# Reading nanobody swaps against a lipocalin-like domain-containing protein

The target is a bacterial lipocalin-like domain-containing protein: MTVDFTGTWAYRSLVNSPDLTLPFNDLAFGAGTLELTEPAACDIGGTLGGPGWSLVLSGTATPGEPPRLRWQGRGTIGGELWVYDYLGYLVPHWENGVGQTDTIVGSIVRSVPHSDGQAEAGVTATFFAVRA

The starting nanobody, numbered sequentially along its chain, is: QLQLVESGGGLVQPGGSLRLSCEASGFTVADYYMYWYRQAPGKQRELVAFIDIFGKTGYADSVKGRFTISRDNAKNTVYLQMNSLRPEDTAIYYCVTEETSPDHVFKYWGKGTPVTVSS

In silico complex, binder last:
Amino acid sequence: MTVDFTGTWAYRSLVNSPDLTLPFNDLAFGAGTLELTEPAACDIGGTLGGPGWSLVLSGTATPGEPPRLRWQGRGTIGGELWVYDYLGYLVPHWENGVGQTDTIVGSIVRSVPHSDGQAEAGVTATFFAVRA
Amino acid sequence: QLQLVESGGGLVQPGGSLRLSCEASGFTVADYYMYWYRQAPGKQRELVAFIDIFGKTGYADSVKGRFTISRDNAKNTVYLQMNSLRPEDTAIYYCVTEETSPDHVFKYWGKGTPVTVSS
């Protein structure tokens, strides 16, 4: 795989709202530090976490232009199993870009419910991660 | 449980300096994004400065070049050095941090420390 997704990324996710009157901070869905590894060719590993919580990541990079990154994060948070699925890609650099920082963008889905069902399975959000 | 205690506020003349301190307990400041916000009378709370978990800092345009955020990991404390103070810097200053997860971000606020810049 020729794209380098490995390393440390500052991760944020946002509610998918079309309401332009909402302040950006009101779109916040989640945040953390994304550590991506490639334990074998085209495999994705690592963690997404913060103080007091962690999701262990497992996934694959699929050939394409750009390559498609897909992974699942699993962890126990507050005594419950949390599972989220992620689908994204490393944003291609512009040839004439200035100060381009590596960024991964994509979609997240809550794969199992948690919080006594108040956090329903199937809820989606958008994420981006910027290389630290 | 997360706690933030601000200190160092007071009355100062224009052109003067103050250093605000934010002592944290229940967490390690180096592992969290740390912020200073302020709220002037009759105005909304506004971000003044931040320091992220990578040590990068940022400032509101109105304070750039005059204010410096820093942290002392040994004392688990974040500082806001405020120089060249102006009457419009008069506000209650709050130390703020965020608790995060895959699907929440919550802000925790200190009680605030008042700063008055007046002749």

Every structure and binding outcome described here is predicted by computation, and none is measured.

## P102L

Problem: P102, in the binder's CDR3 loop, nestles among target residues W53, L55, I77, W82 and Y84. How does P102L affect predicted recognition of the target?

Solution: Predicted recognition suffers badly, and the starting design remains the reference. The mutant has no reliable bound position. Leucine suits these hydrophobic neighbours chemically but is probably too long for the space.

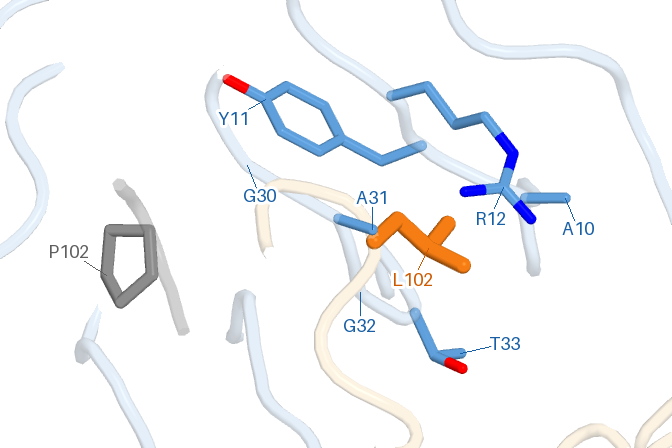
P102L laid onto the reference pose near target R12, G30 and A31, with the old side chain gray, the new one orange and target residues blue. Here and below, any dashes link polar atoms that lie close in one sampled model; the text goes by what most predictions agree on, which may be fewer bonds.

## Y33V

Problem: The binder's Y33, in CDR1, only grazes target A10 and R12. After Y33V, is the binder expected to bind more or less avidly?

Solution: Far less avidly, the prediction suggests, so Y33 stays. The mutant cannot be placed with confidence. Such light contacts do not explain the loss, though the ring may support the binder's own loops.

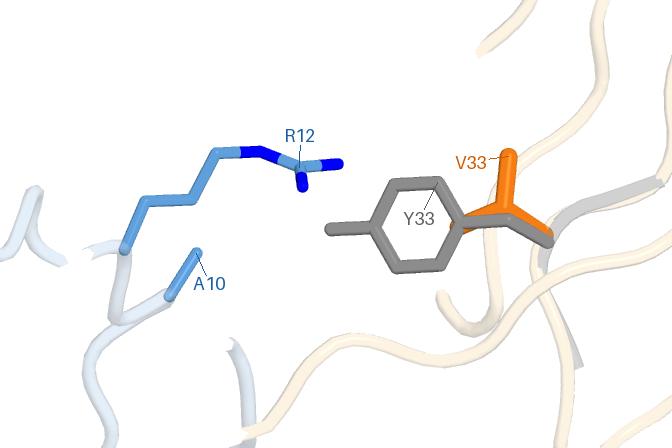
Y33V laid onto the reference pose beside target A10 and R12.

## P102W

Problem: P102W puts a large aromatic ring where the binder's proline meets target W53, L55, I77, W82 and Y84. Is predicted binding lower or higher?

Solution: Much lower in the prediction, and proline is kept. No convincing complex emerges. A pocket already lined with bulky rings probably has no room for another.

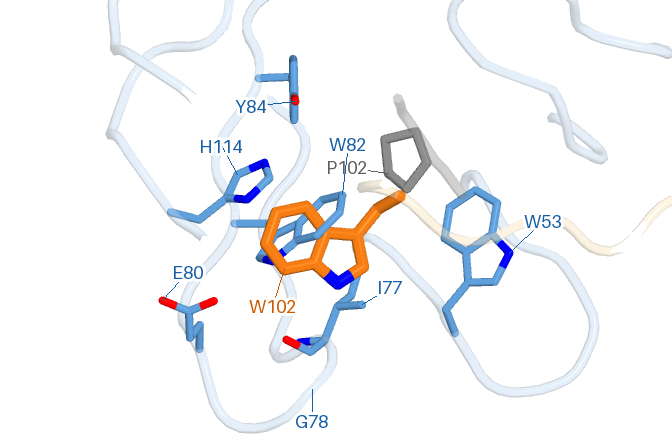
P102W laid onto the reference pose among target W53, I77, W82 and Y84.

## D52N

Problem: The binder's D52, in CDR2, has no consistent contact with the target. Would you expect D52N to loosen the binder's hold?

Solution: No, the predicted hold tightens, and this mutant becomes the reference. N52 makes no lasting contact either, so contacts do not explain the gain. Removing a negative charge while keeping the shape may help indirectly.

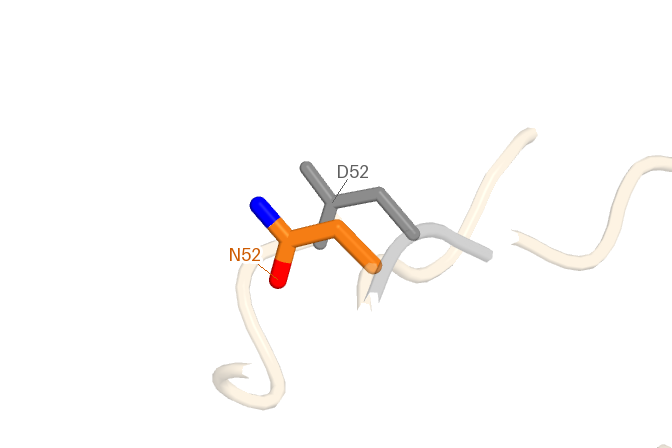
D52N, with no target residue close enough to be drawn.

## T100V

Problem: The binder's T100, in CDR3, rests against target A31 and hydrogen-bonds to that residue's backbone, while its own backbone bonds to target W53. What does T100V do to predicted recognition?

Solution: Predicted recognition suffers greatly, so T100 stays. The mutant's placement is uncertain. Valine has nearly the same shape as threonine but a methyl in place of the hydroxyl, which points to the side-chain hydrogen bond as the likely loss.

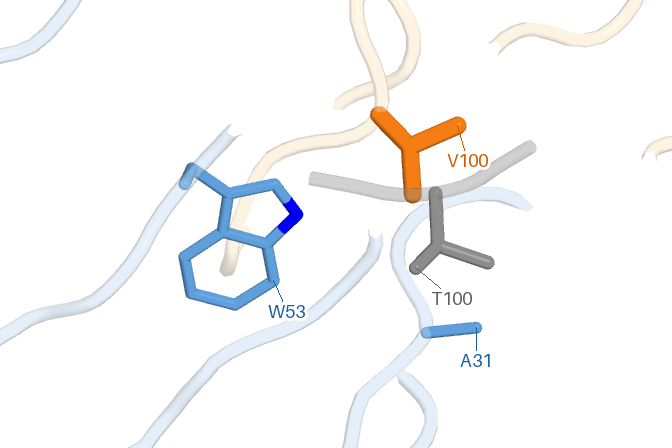
T100V beside target A31 and W53.

## D31W

Problem: The binder's D31, in CDR1, brushes target P51. Does D31W make the modelled binding more or less avid?

Solution: Much less avid in the model, and the swap is dropped. Tryptophan can stack against proline, but no dependable binding arrangement appears here. The faint original contact explains little; perhaps the large ring disturbs CDR1.

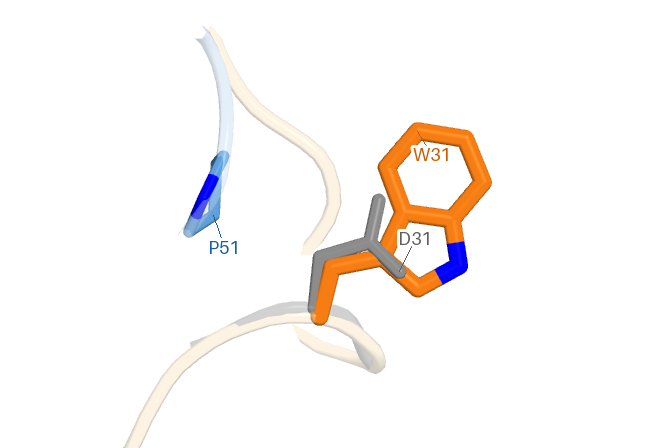
D31W laid onto the reference pose next to target P51.

## K107F

Problem: The binder's K107, in CDR3, makes no sustained contact with the target. Is computed binding lower or higher after K107F?

Solution: Computed binding is higher, and the reference now carries D52N/K107F. F107 also lacks a steady partner in this mutant, so the contacts offer no explanation. Trading a flexible, charged side chain for an aromatic one might help settle the loop.

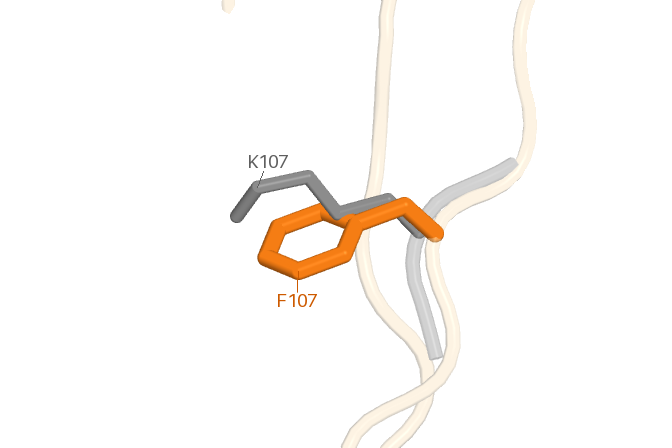
K107F, with no target residue near enough to show.

## T100M

Problem: The binder's T100 still lies against target A31, bonding to the A31 backbone through its hydroxyl and to target W53 through its own backbone. Would you expect T100M to loosen the hold?

Solution: Yes, the predicted hold loosens sharply, and the reference is unchanged. No trustworthy pose is found. Methionine is longer than threonine and, like valine, lacks the hydroxyl, consistent with a need for a small hydrogen-bonding side chain.

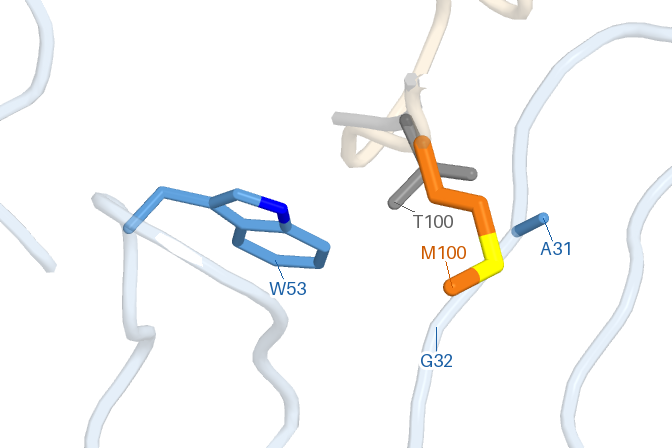
T100M near target A31, G32 and W53.

## S101L

Problem: The binder's S101, in CDR3, shares a backbone-to-backbone hydrogen bond with target A31 and leans on target W82. How well is the S101L mutant predicted to recognise the target?

Solution: Predicted recognition looks essentially the same, so the reference keeps serine. L101 retains both interactions and also reaches target W53. The backbone bond needs no particular side-chain atom, which may explain the tolerance, but the added packing brings no evident benefit.

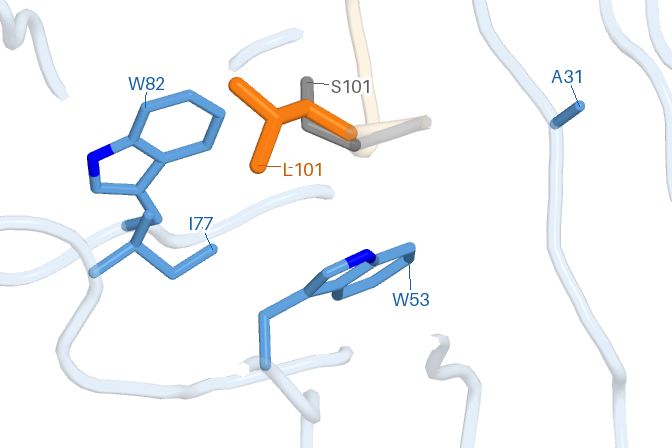
S101L among target A31, W53, I77 and W82.

## F54Y

Problem: The binder's F54, in CDR2, lies against target T8 and A132. After F54Y, should we expect more or less avid binding?

Solution: Far less avid binding is predicted, and F54 stays. The mutant finds no well-defined position on the target. Tyrosine adds only a hydroxyl, which may crowd this patch or become buried without a hydrogen-bond partner.

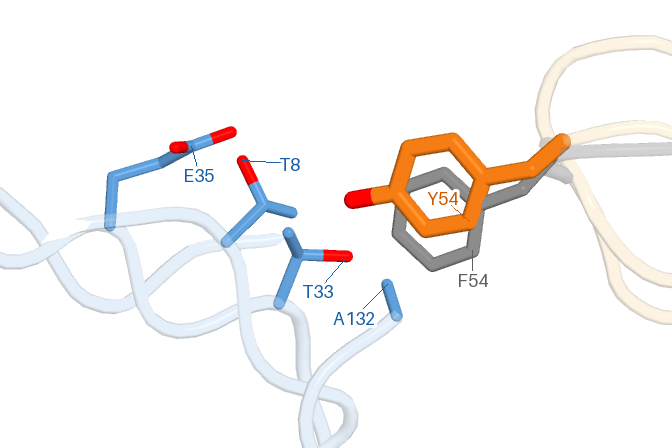
F54Y laid onto the reference pose near target T8, T33, E35 and A132.

## S101I

Problem: S101I replaces the binder serine that touches target W82 and pairs its backbone with target A31. Is predicted binding lower or higher?

Solution: Predicted binding is much lower, so serine remains. The complex cannot be modelled with confidence. Since leucine is tolerated and equally large, shape is the likelier cause: isoleucine branches right beside the backbone and may distort the pairing with A31.

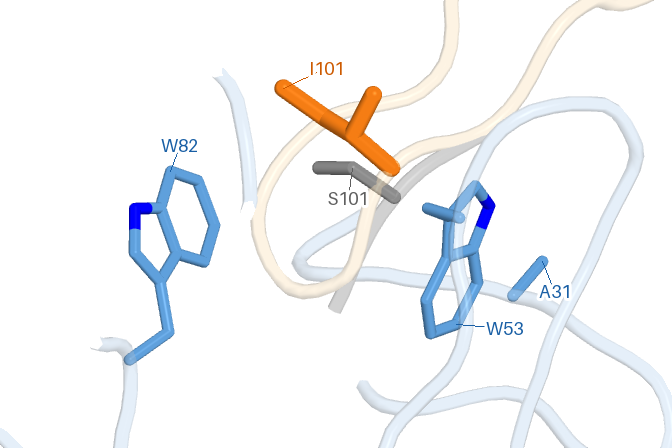
S101I beside target A31, W53 and W82.

## P102V

Problem: The binder's P102 sits against target W53, L55, I77, W82 and Y84. Would you expect P102V to loosen the hold?

Solution: No, the predicted hold is about the same, and the reference keeps proline. V102 meets the same target residues except I77, while the binder's S101 shifts its packing from target W82 to W53. Valine is compact and nonpolar, so it plausibly fits where leucine and tryptophan do not.

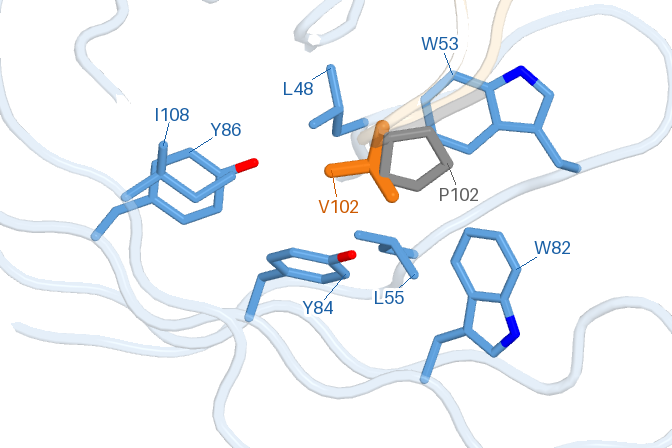
P102V among target W53, L55, W82 and Y84.

## H104P

Problem: The binder's H104, in CDR3, forms a backbone-to-backbone hydrogen bond with target F29. What effect does H104P have on predicted recognition?

Solution: Predicted recognition improves, and the reference becomes D52N/H104P/K107F. P104 only skims F29, but the binder's V105 takes over the backbone bond and also packs against target A31. The hydroxyl of binder T100 switches from the A31 backbone to target W53, and binder S101 and D103 lose their packing against target W82. Proline restricts the backbone and has no amide hydrogen to donate, so it may hold the loop in a shape that fits better overall.

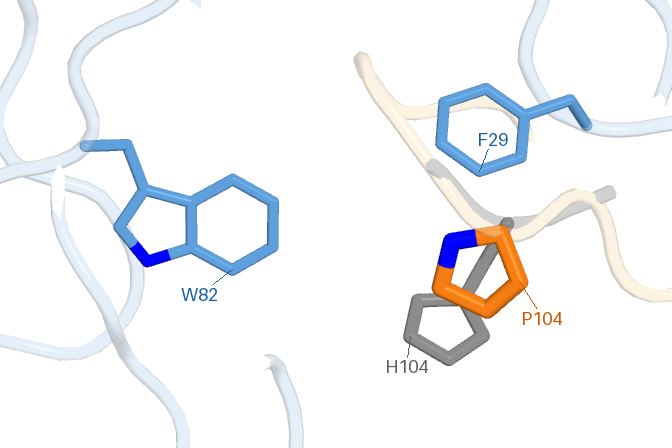
H104P near target F29 and W82.

## T100V alongside P104

Problem: The binder's T100 now hydrogen-bonds to target W53 through both side chain and backbone, and still touches target A31. In this setting, is binding expected to be more or less avid after T100V?

Solution: Far less avid, according to the prediction, so threonine stays. Again there is no reliable pose. The hydroxyl seems to matter whether its partner is A31 or W53.

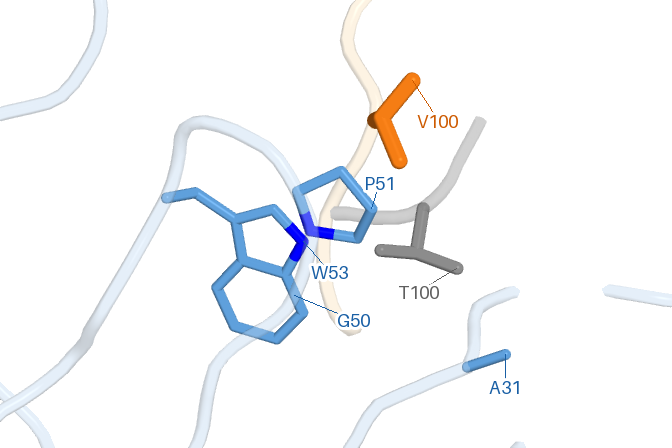
T100V near target A31, G50, P51 and W53.

## S101W

Problem: In the current reference, the binder's S101 keeps only its backbone bond with target A31. Is modelled binding lower or higher after S101W?

Solution: Modelled binding is far lower, and the swap is not kept. The mutant has no convincing fit. Although this position accepts leucine in an earlier reference, the rigid double ring of tryptophan is probably too bulky to sit beside target W53 and W82.

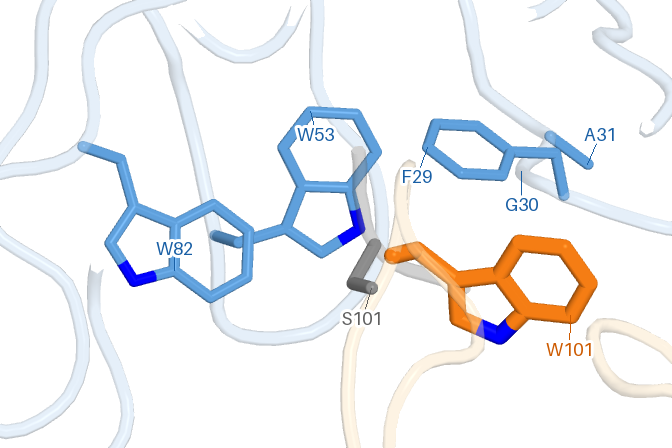
S101W among target F29, A31, W53 and W82.

## P102S

Problem: P102S places a small polar residue where the binder's proline contacts target W53, L55, I77, W82 and Y84. Would you expect it to loosen the hold?

Solution: Yes, the predicted hold loosens greatly, and proline remains. No confident placement results. Small size alone appears insufficient: serine offers little hydrophobic surface, and its hydroxyl is probably costly to bury here.

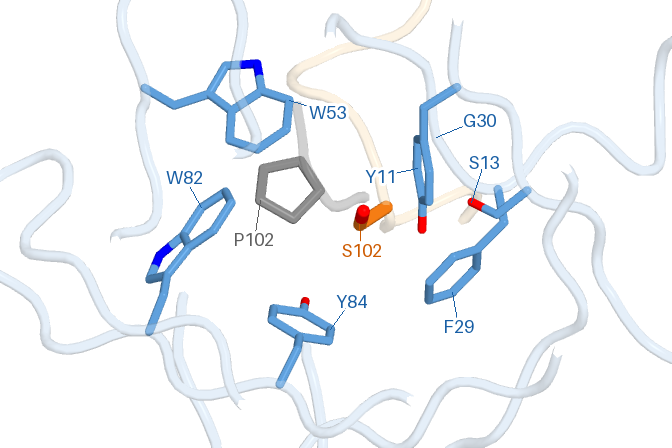
P102S near target F29, W53, W82 and Y84.

## What this target wants from a binder

The best design in the series carries D52N/H104P/K107F. It is predicted to bind far better than the start, with moderate confidence in its modelled interface.

Its sequence is: QLQLVESGGGLVQPGGSLRLSCEASGFTVADYYMYWYRQAPGKQRELVAFINIFGKTGYADSVKGRFTISRDNAKNTVYLQMNSLRPEDTAIYYCVTEETSPDPVFFYWGKGTPVTVSS

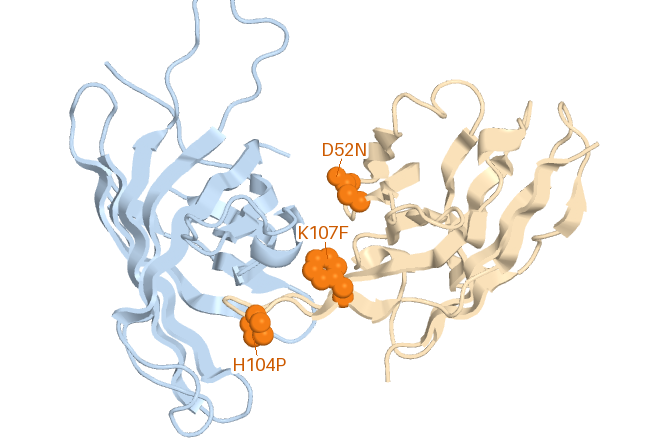
The whole final complex, with the target pale blue, the binder pale orange and the side chains of D52N/H104P/K107F as orange spheres.

The predictions favor an interface carried mainly by CDR3. Binder position 102 needs a compact nonpolar side chain, proline or valine, in the pocket around target W53, L55, W82 and Y84. Position 100 favors threonine, apparently for its hydroxyl. Position 101 bonds to target A31 through its backbone and accepts serine or leucine. Proline is favored at 104, with binder V105 supplying the backbone bond to target F29.

Outside that loop, the predictions favor phenylalanine at 54 against target T8 and A132, and asparagine over aspartate at 52. At the far end of CDR3 they prefer F107, which touches target A28 in the final complex.

The final model also has salt bridges from binder E98 to target R12 and from binder D103 to target R110. Binder Y35 and Y37 hydrogen-bond to target R12 and N25 respectively, and binder Y32 rests on target P51. No swap tests these positions.

The predictions argue against large or polar side chains at 102, losing the hydroxyl at 100, isoleucine or tryptophan at 101, and an added hydroxyl at 54. They also disfavor D31W and Y33V, so a residue that hardly meets the target is not necessarily free to change.